A binder for this site on an L,D-transpeptidase-like protein from Pseudomonadota faces a mixed surface. Aromatic and aliphatic side chains sit on the target's strands, beside loops rich in polar and charged groups, and covering the first kind risks cutting the second off from water. All structures and binding effects described here are computed predictions, not laboratory measurements.

Target sequence: MAKRIVVSLKDQQLVAYEGTKKAFTFDCMTGDADHPTDKGVFYIIWKSKNHVSKAYGVKMHFALFFTTDGKAIHQYHAPGFHVTRSLKKNASDWFGSHGCVRLQEEDAKRIYKWAQVKTSVTVI

Starting binder: SFFDDDDDDEEDLEQIREAIELLREIAERNGRNADPIRRFIRSVERAMERNADKGGDELQDRFQDLFEDMAEAMRKNN

Predicted starting complex, target first:
Amino acid sequence: MAKRIVVSLKDQQLVAYEGTKKAFTFDCMTGDADHPTDKGVFYIIWKSKNHVSKAYGVKMHFALFFTTDGKAIHQYHAPGFHVTRSLKKNASDWFGSHGCVRLQEEDAKRIYKWAQVKTSVTVI
Amino acid sequence: SFFDDDDDDEEDLEQIREAIELLREIAERNGRNADPIRRFIRSVERAMERNADKGGDELQDRFQDLFEDMAEAMRKNN
Repeated sequence: MAKRIVVSLKDQQLVAYEGTKKAFTFDCMTGDADHPTDKGVFYIIWKSKNHVSKAYGVKMHFALFFTTDGKAIHQYHAPGFHVTRSLKKNASDWFGSHGCVRLQEEDAKRIYKWAQVKTSVTVI
Repeated sequence: SFFDDDDDDEEDLEQIREAIELLREIAERNGRNADPIRRFIRSVERAMERNADKGGDELQDRFQDLFEDMAEAMRKNN
């Protein structure tokens, strides 16, 4: 069954599919107006368990890189992070995701273990 | 890592081969804007030749460094 990830910028949700079946549904935090998460169809290029992004100055644990300019799905590290759709919809991310898709730790671990190089990532 | 590192060498090499295959397809679609991608592919392929007998961890570290270089160049091409 083909593995697919769909990221909804409007809903601030990431859904993982195996064929037509939903494997996971996670709340996520995407880029703000200054550093948006680009819409389109992408593919996981590379997986890295522990990465420190030089470009963004952040730790990127359980990173799934899906753009050639270095954007990834990864763990969010900010203290007190509570992902709700309402909060993420209304707030500019004052920590900045820089176009990345950020998940709570447990969600990041699960999607990292599940995804493979060439898993598609559709951002809508 | 929540995996033992000793078992990762073959998985790392297969992951790199799959990444290169995908990046070749991306480069074909992007035409001239793909020069940083082609440079990345060549550099990783040379590194694989140098480490053909061993060094999955060294190759993964090299891949990450080269990937960051590609990513920076791609950002400048925008």

The binder is a 78-residue miniprotein with three helices. Helix 1 lies against the target's Tyr43, Ile45, Trp46, Val117 and Lys118, helix 2 touches Thr68, and helix 3 runs from Trp46 past Phe65 to Asp69. Each candidate is made from, and compared with, the parent sequence, meaning the best design up to that point.

## Candidate 1: A71R

With A71R in helix 3, predicted affinity falls sharply. The binder's Ala71 rests against the target's Asp69. Arginine also reaches Gly70 but forms no salt bridge with the aspartate, and the binder's Gln64 loses its hydrogen bond to the target's Ser48. The long side chain may be crowding the loop and shifting the helix.

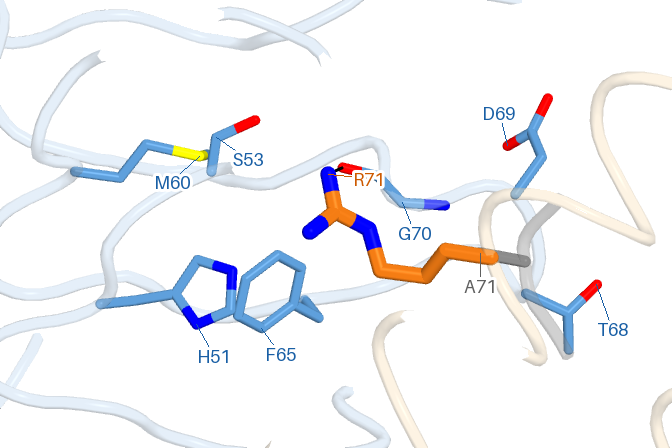
A71R is shown with the old side chain in gray, the new one in orange and target residues, including Phe65, Asp69 and Gly70, in blue. Dashes in these pictures mark polar contacts in a single prediction; the description keeps to bonds found in a majority of the models.

## Candidate 2: L23R and Q64E

L23R in helix 1 and Q64E in helix 3 together give a much poorer predicted binder. In the parent sequence, Leu23 touches the target's Ile45 and Gln64 hydrogen-bonds to its Ser48. The candidate cannot be placed reliably, so its contacts are unknown. A charge beside hydrophobic Ile45 is a plausible cost, though either substitution could be responsible.

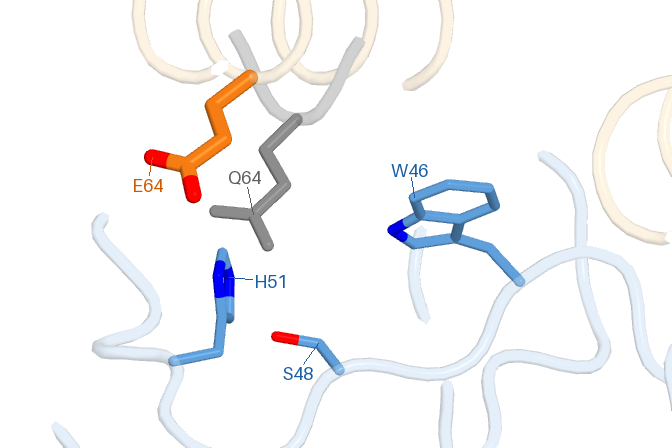
Q64E is laid onto the parent's pose near the target's Trp46, Ser48 and His51.

## Candidate 3: E21K

E21K in helix 1 leaves predicted affinity about the same and is not kept. The binder's Glu21 forms a salt bridge with the target's Lys118, whereas lysine finds no lasting partner. The bridge appears to contribute little, as is common when water competes for both charges.

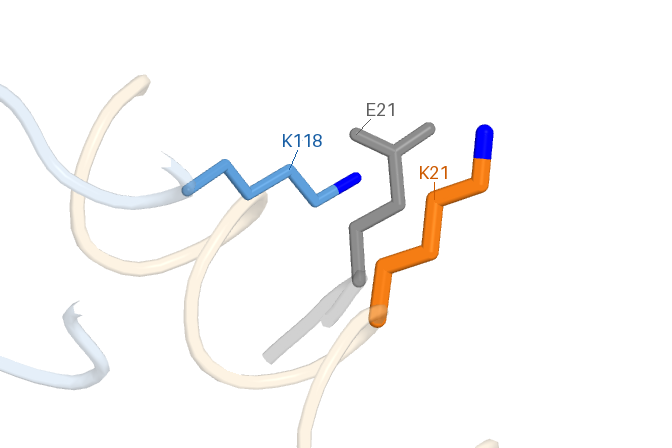
E21K is shown beside the target's Lys118.

## Candidate 4: Q64G and A71V

Combining Q64G and A71V in helix 3 is expected neither to help nor to hurt, so the parent sequence stays. Glycine gives up the hydrogen bond to the target's Ser48, while valine keeps alanine's contact with Asp69 and adds Gly70. Either both changes matter little or they offset each other.

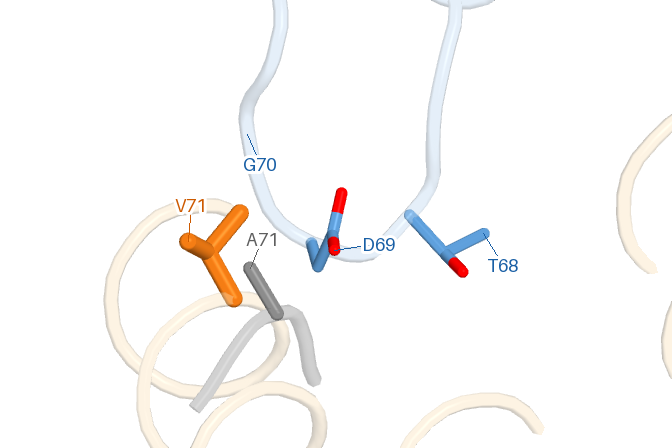
A71V, one of this pair, is shown with the target's Thr68, Asp69 and Gly70.

## Candidate 5: A71V

On its own, A71V makes no appreciable difference to predicted affinity and is set aside. Valine again touches the target's Gly70 as well as Asp69. It therefore seems unlikely to have hidden a penalty from Q64G, which suggests that the Ser48 hydrogen bond is dispensable. Position 71 accepts this modest increase in size far more readily than arginine.

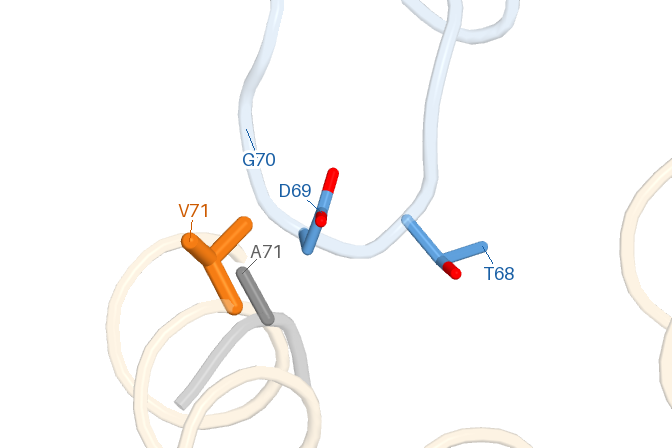
A71V is shown against the target's Thr68, Asp69 and Gly70.

## Candidate 6: Q64H and M70Q

Predicted affinity falls when helix 3 carries Q64H and M70Q. At position 64, histidine trades the hydrogen bond with the target's Ser48 for one with Trp46, and lies against Trp46 and His51. At position 70, methionine's packing against the target's Thr68 gives way to a hydrogen bond from glutamine to that residue's backbone. The new bonds may not repay the lost nonpolar contact, but the two effects cannot be separated.

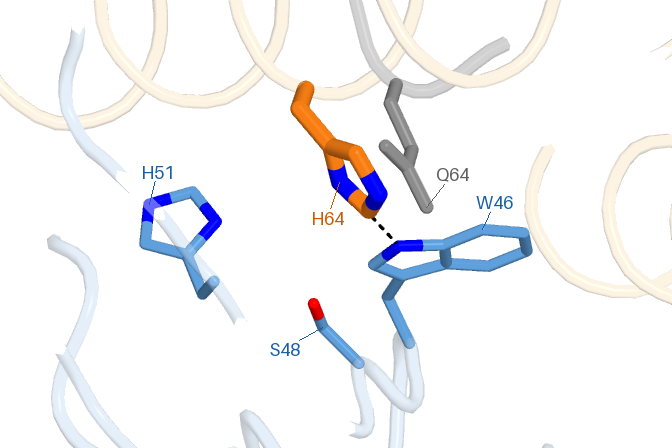
Q64H is shown among the target's Trp46, Ser48 and His51.

## Candidate 7: L23Y

L23Y in helix 1 yields a comparable predicted binder and is not carried forward. Tyrosine retains leucine's contact with the target's Ile45 and adds a hydrogen bond to its backbone. However, the binder's Glu21 loses its salt bridge, and its Leu22 and Ile26 leave the target's Tyr43 and Thr68, respectively. The local gain and the neighboring losses may cancel.

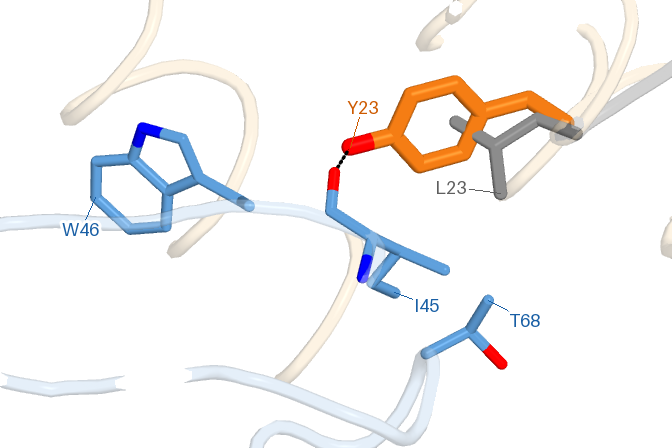
L23Y is shown with the target's Ile45, Trp46 and Thr68.

## Candidate 8: N78H

Predicted affinity holds steady with N78H at the binder's C-terminus, and the parent sequence is retained. Asparagine only grazes the target's Asp69, and histidine makes no persistent contact. This position probably lies too far toward the edge to matter much.

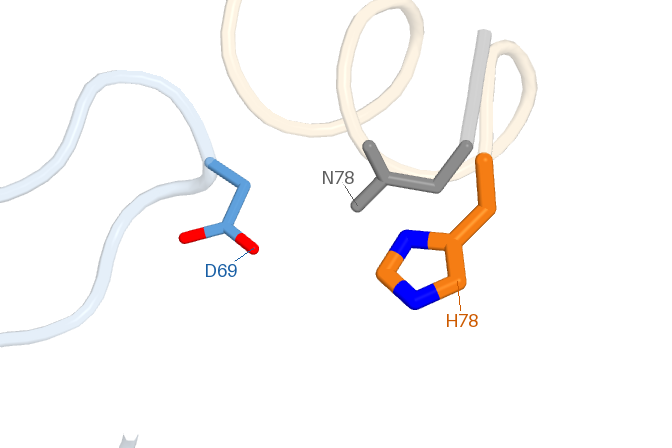
N78H is shown near the target's Asp69.

## Candidate 9: L22F

With L22F in helix 1, predicted affinity rises, and this candidate becomes the parent sequence. Leucine touches the target's Tyr43 and Ile45, and phenylalanine keeps both while extending to Val117 and Lys118. The broad ring plausibly spans this patch more fully, since even lysine offers a nonpolar stem.

The surrounding interface also adjusts. The binder's Ala19 gains the target's Trp46 and Val117, and the binder's Phe40 reaches Trp46. The Glu21 salt bridge, Ile26 contact and Gln64 hydrogen bond that the binder made to Lys118, Thr68 and Ser48 all disappear.

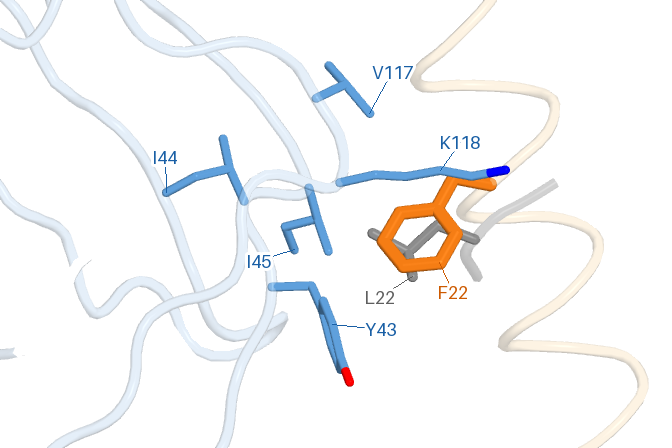
L22F is shown with the target's Tyr43, Ile45, Val117 and Lys118.

## Candidate 10: I37E

I37E in helix 2 is expected to hurt binding. Isoleucine sits against the target's Thr68, which glutamate scarcely reaches. The binder's Val44 also loses the target's Trp46, and the binder's Gln64 moves its hydrogen bond from the target's Val52 backbone to Trp46. A charge here may disturb how the helices pack and present their side chains.

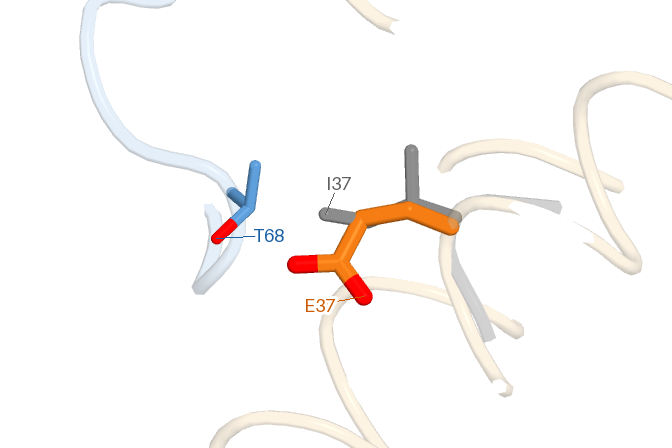
I37E is shown beside the target's Thr68.

## Candidate 11: N33Y

N33Y in helix 2 makes a far poorer predicted binder. Neither side chain stays in contact with the target, so direct contacts do not explain this. Elsewhere, helix 1 gains interactions, including a salt bridge from Glu25 to the target's Lys118, while the binder's Ala19, Ile37 and Phe40 lose the target's Val117, Thr68 and Trp46, respectively. An indirect change in the helical bundle is possible.

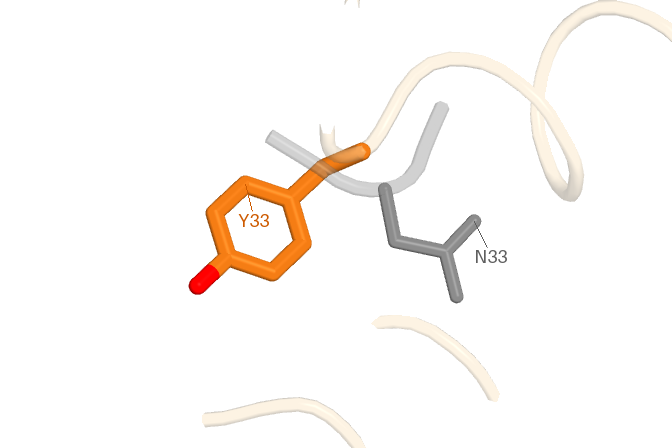
N33Y is shown with no target residue close enough to draw.

## Candidate 12: F22E

After F22E in helix 1, predicted affinity is roughly unchanged, and the parent sequence keeps Phe22. Glutamate gives up the ring's broad packing and only brushes the target's Ile45 and Lys118. Some contacts from helices 2 and 3 also go, but the binder's Phe3 gains the target's Trp46 and Lys47, plus a backbone hydrogen bond to Tyr112. These gains, or a negative charge near Lys118, may compensate.

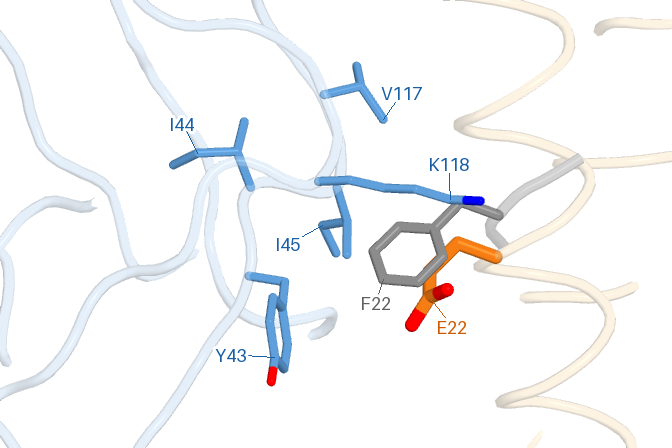
F22E is shown with the target's Tyr43, Ile45, Val117 and Lys118.

## Candidate 13: F67Y

F67Y in helix 3 is predicted to bind about as well as the parent sequence and is not adopted. Both rings lie against the target's Trp46 and Phe65. Tyrosine loses Ile45 but hydrogen-bonds to the target's Thr67 backbone, apparently an even exchange that preserves the aromatic packing.

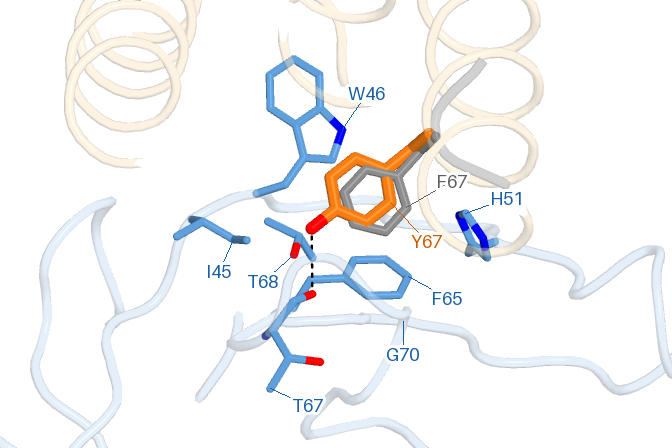
F67Y is shown among target residues including Ile45, Trp46, Phe65 and Thr67.

## Candidate 14: E18Q and F22R

Together, E18Q and F22R in helix 1 are expected to hurt binding greatly. Glutamine sits more firmly on the target's Val117 than glutamate does, but arginine keeps only Tyr43 from the patch that phenylalanine covers. The binder's Ala19 and Phe40 leave the target's Trp46 as the binder's Gln15 moves onto it. Since glutamate is tolerated at position 22, lost packing alone seems an incomplete explanation. Repulsion from the target's Lys118 may contribute, although E18Q cannot be ruled out.

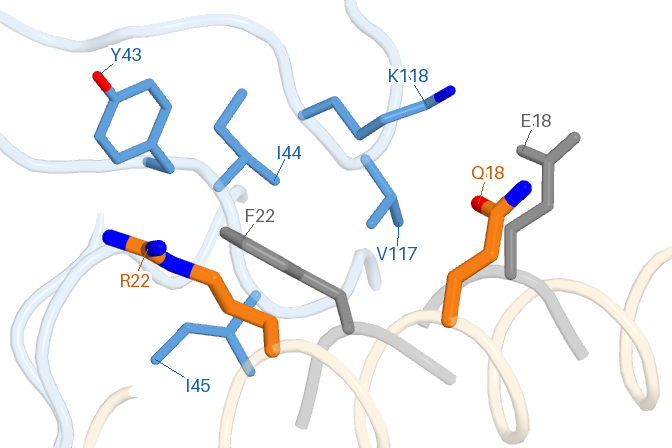
F22R and E18Q are shown with the target's Tyr43, Ile45, Val117 and Lys118.

## Candidate 15: E18R and A19P

E18R with A19P, both in helix 1, produces a poorer predicted binder. Arginine, like glutamate, only skims the target's Val117, and proline keeps alanine's contacts with Trp46 and Val117. Farther away, the binder's Val44 loses Trp46 and its Gln64 loses the hydrogen bond to the target's Val52 backbone. Proline may distort the helix, or arginine may be unfavorable near the target's Lys118.

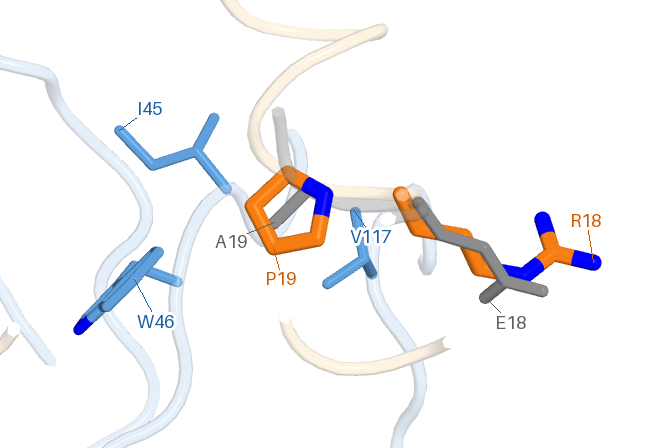
A19P and E18R are shown near the target's Ile45, Trp46 and Val117.

## Candidate 16: F67V and E68D

With F67V and E68D in helix 3, predicted affinity falls steeply. In the parent sequence, Phe67 covers the target's Ile45, Trp46 and Phe65, and Glu68 hydrogen-bonds to the target's His51 and Ser53. No dependable arrangement emerges for the candidate. Both replacements are shorter and less favorable in a helix, so either might fail to reach its partners.

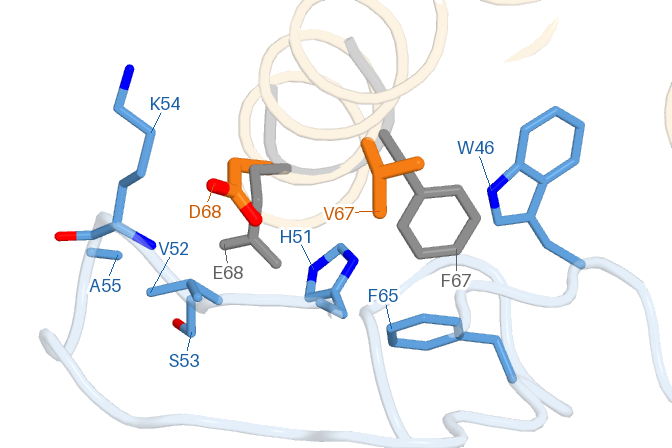
F67V and E68D are laid onto the parent's pose near target residues including Trp46, His51, Ser53 and Phe65.

## Candidate 17: M70F and M74I

M70F and M74I in helix 3 give a better predicted binder, and both are kept. Their partners are unchanged: position 70 meets the target's Thr68, and position 74 meets Thr68 and Asp69. The binder's Ile37 loses Thr68, while its Gln15 gains the target's Gln116 and Val117, including a hydrogen bond to the Val117 backbone. Nonpolar side chains less flexible than methionine may seat the helix better, but neither substitution can be credited alone.

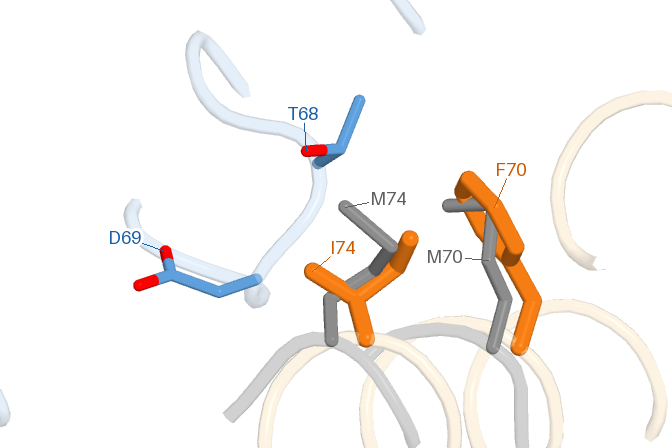
M70F and M74I are shown against the target's Thr68 and Asp69.

## What the target asks of a binder

The best design is candidate 17, which carries L22F, M70F and M74I. It is a far better predicted binder than the starting design, and its interface is modelled with confidence.

Final sequence: SFFDDDDDDEEDLEQIREAIEFLREIAERNGRNADPIRRFIRSVERAMERNADKGGDELQDRFQDLFEDFAEAIRKNN

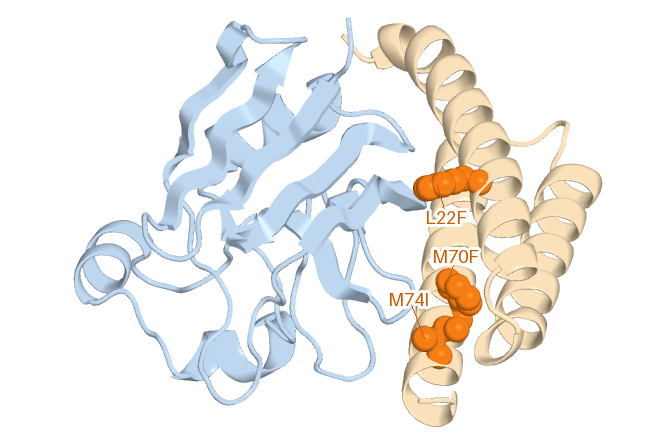
The final complex shows the target in pale blue and the binder in pale orange, with the L22F, M70F and M74I side chains as orange spheres.

The predictions favor a largely nonpolar face over the target's Ile45, Trp46 and Phe65. The binder's Ile16, Ala19, Phe40, Val44, Phe63 and Phe67 gather around Trp46, while its Leu23 covers Ile45. Tyrosine is tolerated at binder positions 23 and 67. At position 22, phenylalanine is preferred to leucine and spans the target's Tyr43, Ile45, Val117 and Lys118, although the glutamate result suggests that a ring is not the only solution.

Along the target's Thr68 and Asp69, the predictions favor the binder's Phe70 and Ile74 as a pair, with alanine or valine at 71 and Arg75 bonding to the Asp69 backbone. Polar side chains serve the target loop from His51 to Lys54, where the binder's Gln64 and Glu68 make hydrogen bonds and its Asp65 forms a salt bridge with Lys54. Elsewhere, gaining or losing a single polar link often leaves predicted affinity unchanged.

The predictions argue against arginine at binder position 71, glutamate at 37 and tyrosine at 33, even though the last does not steadily touch the target. With less certainty, because the evidence comes from paired substitutions, they also discourage arginine at 22 or 23, proline at 19, glutamine at 70 and shorter side chains at 67 and 68.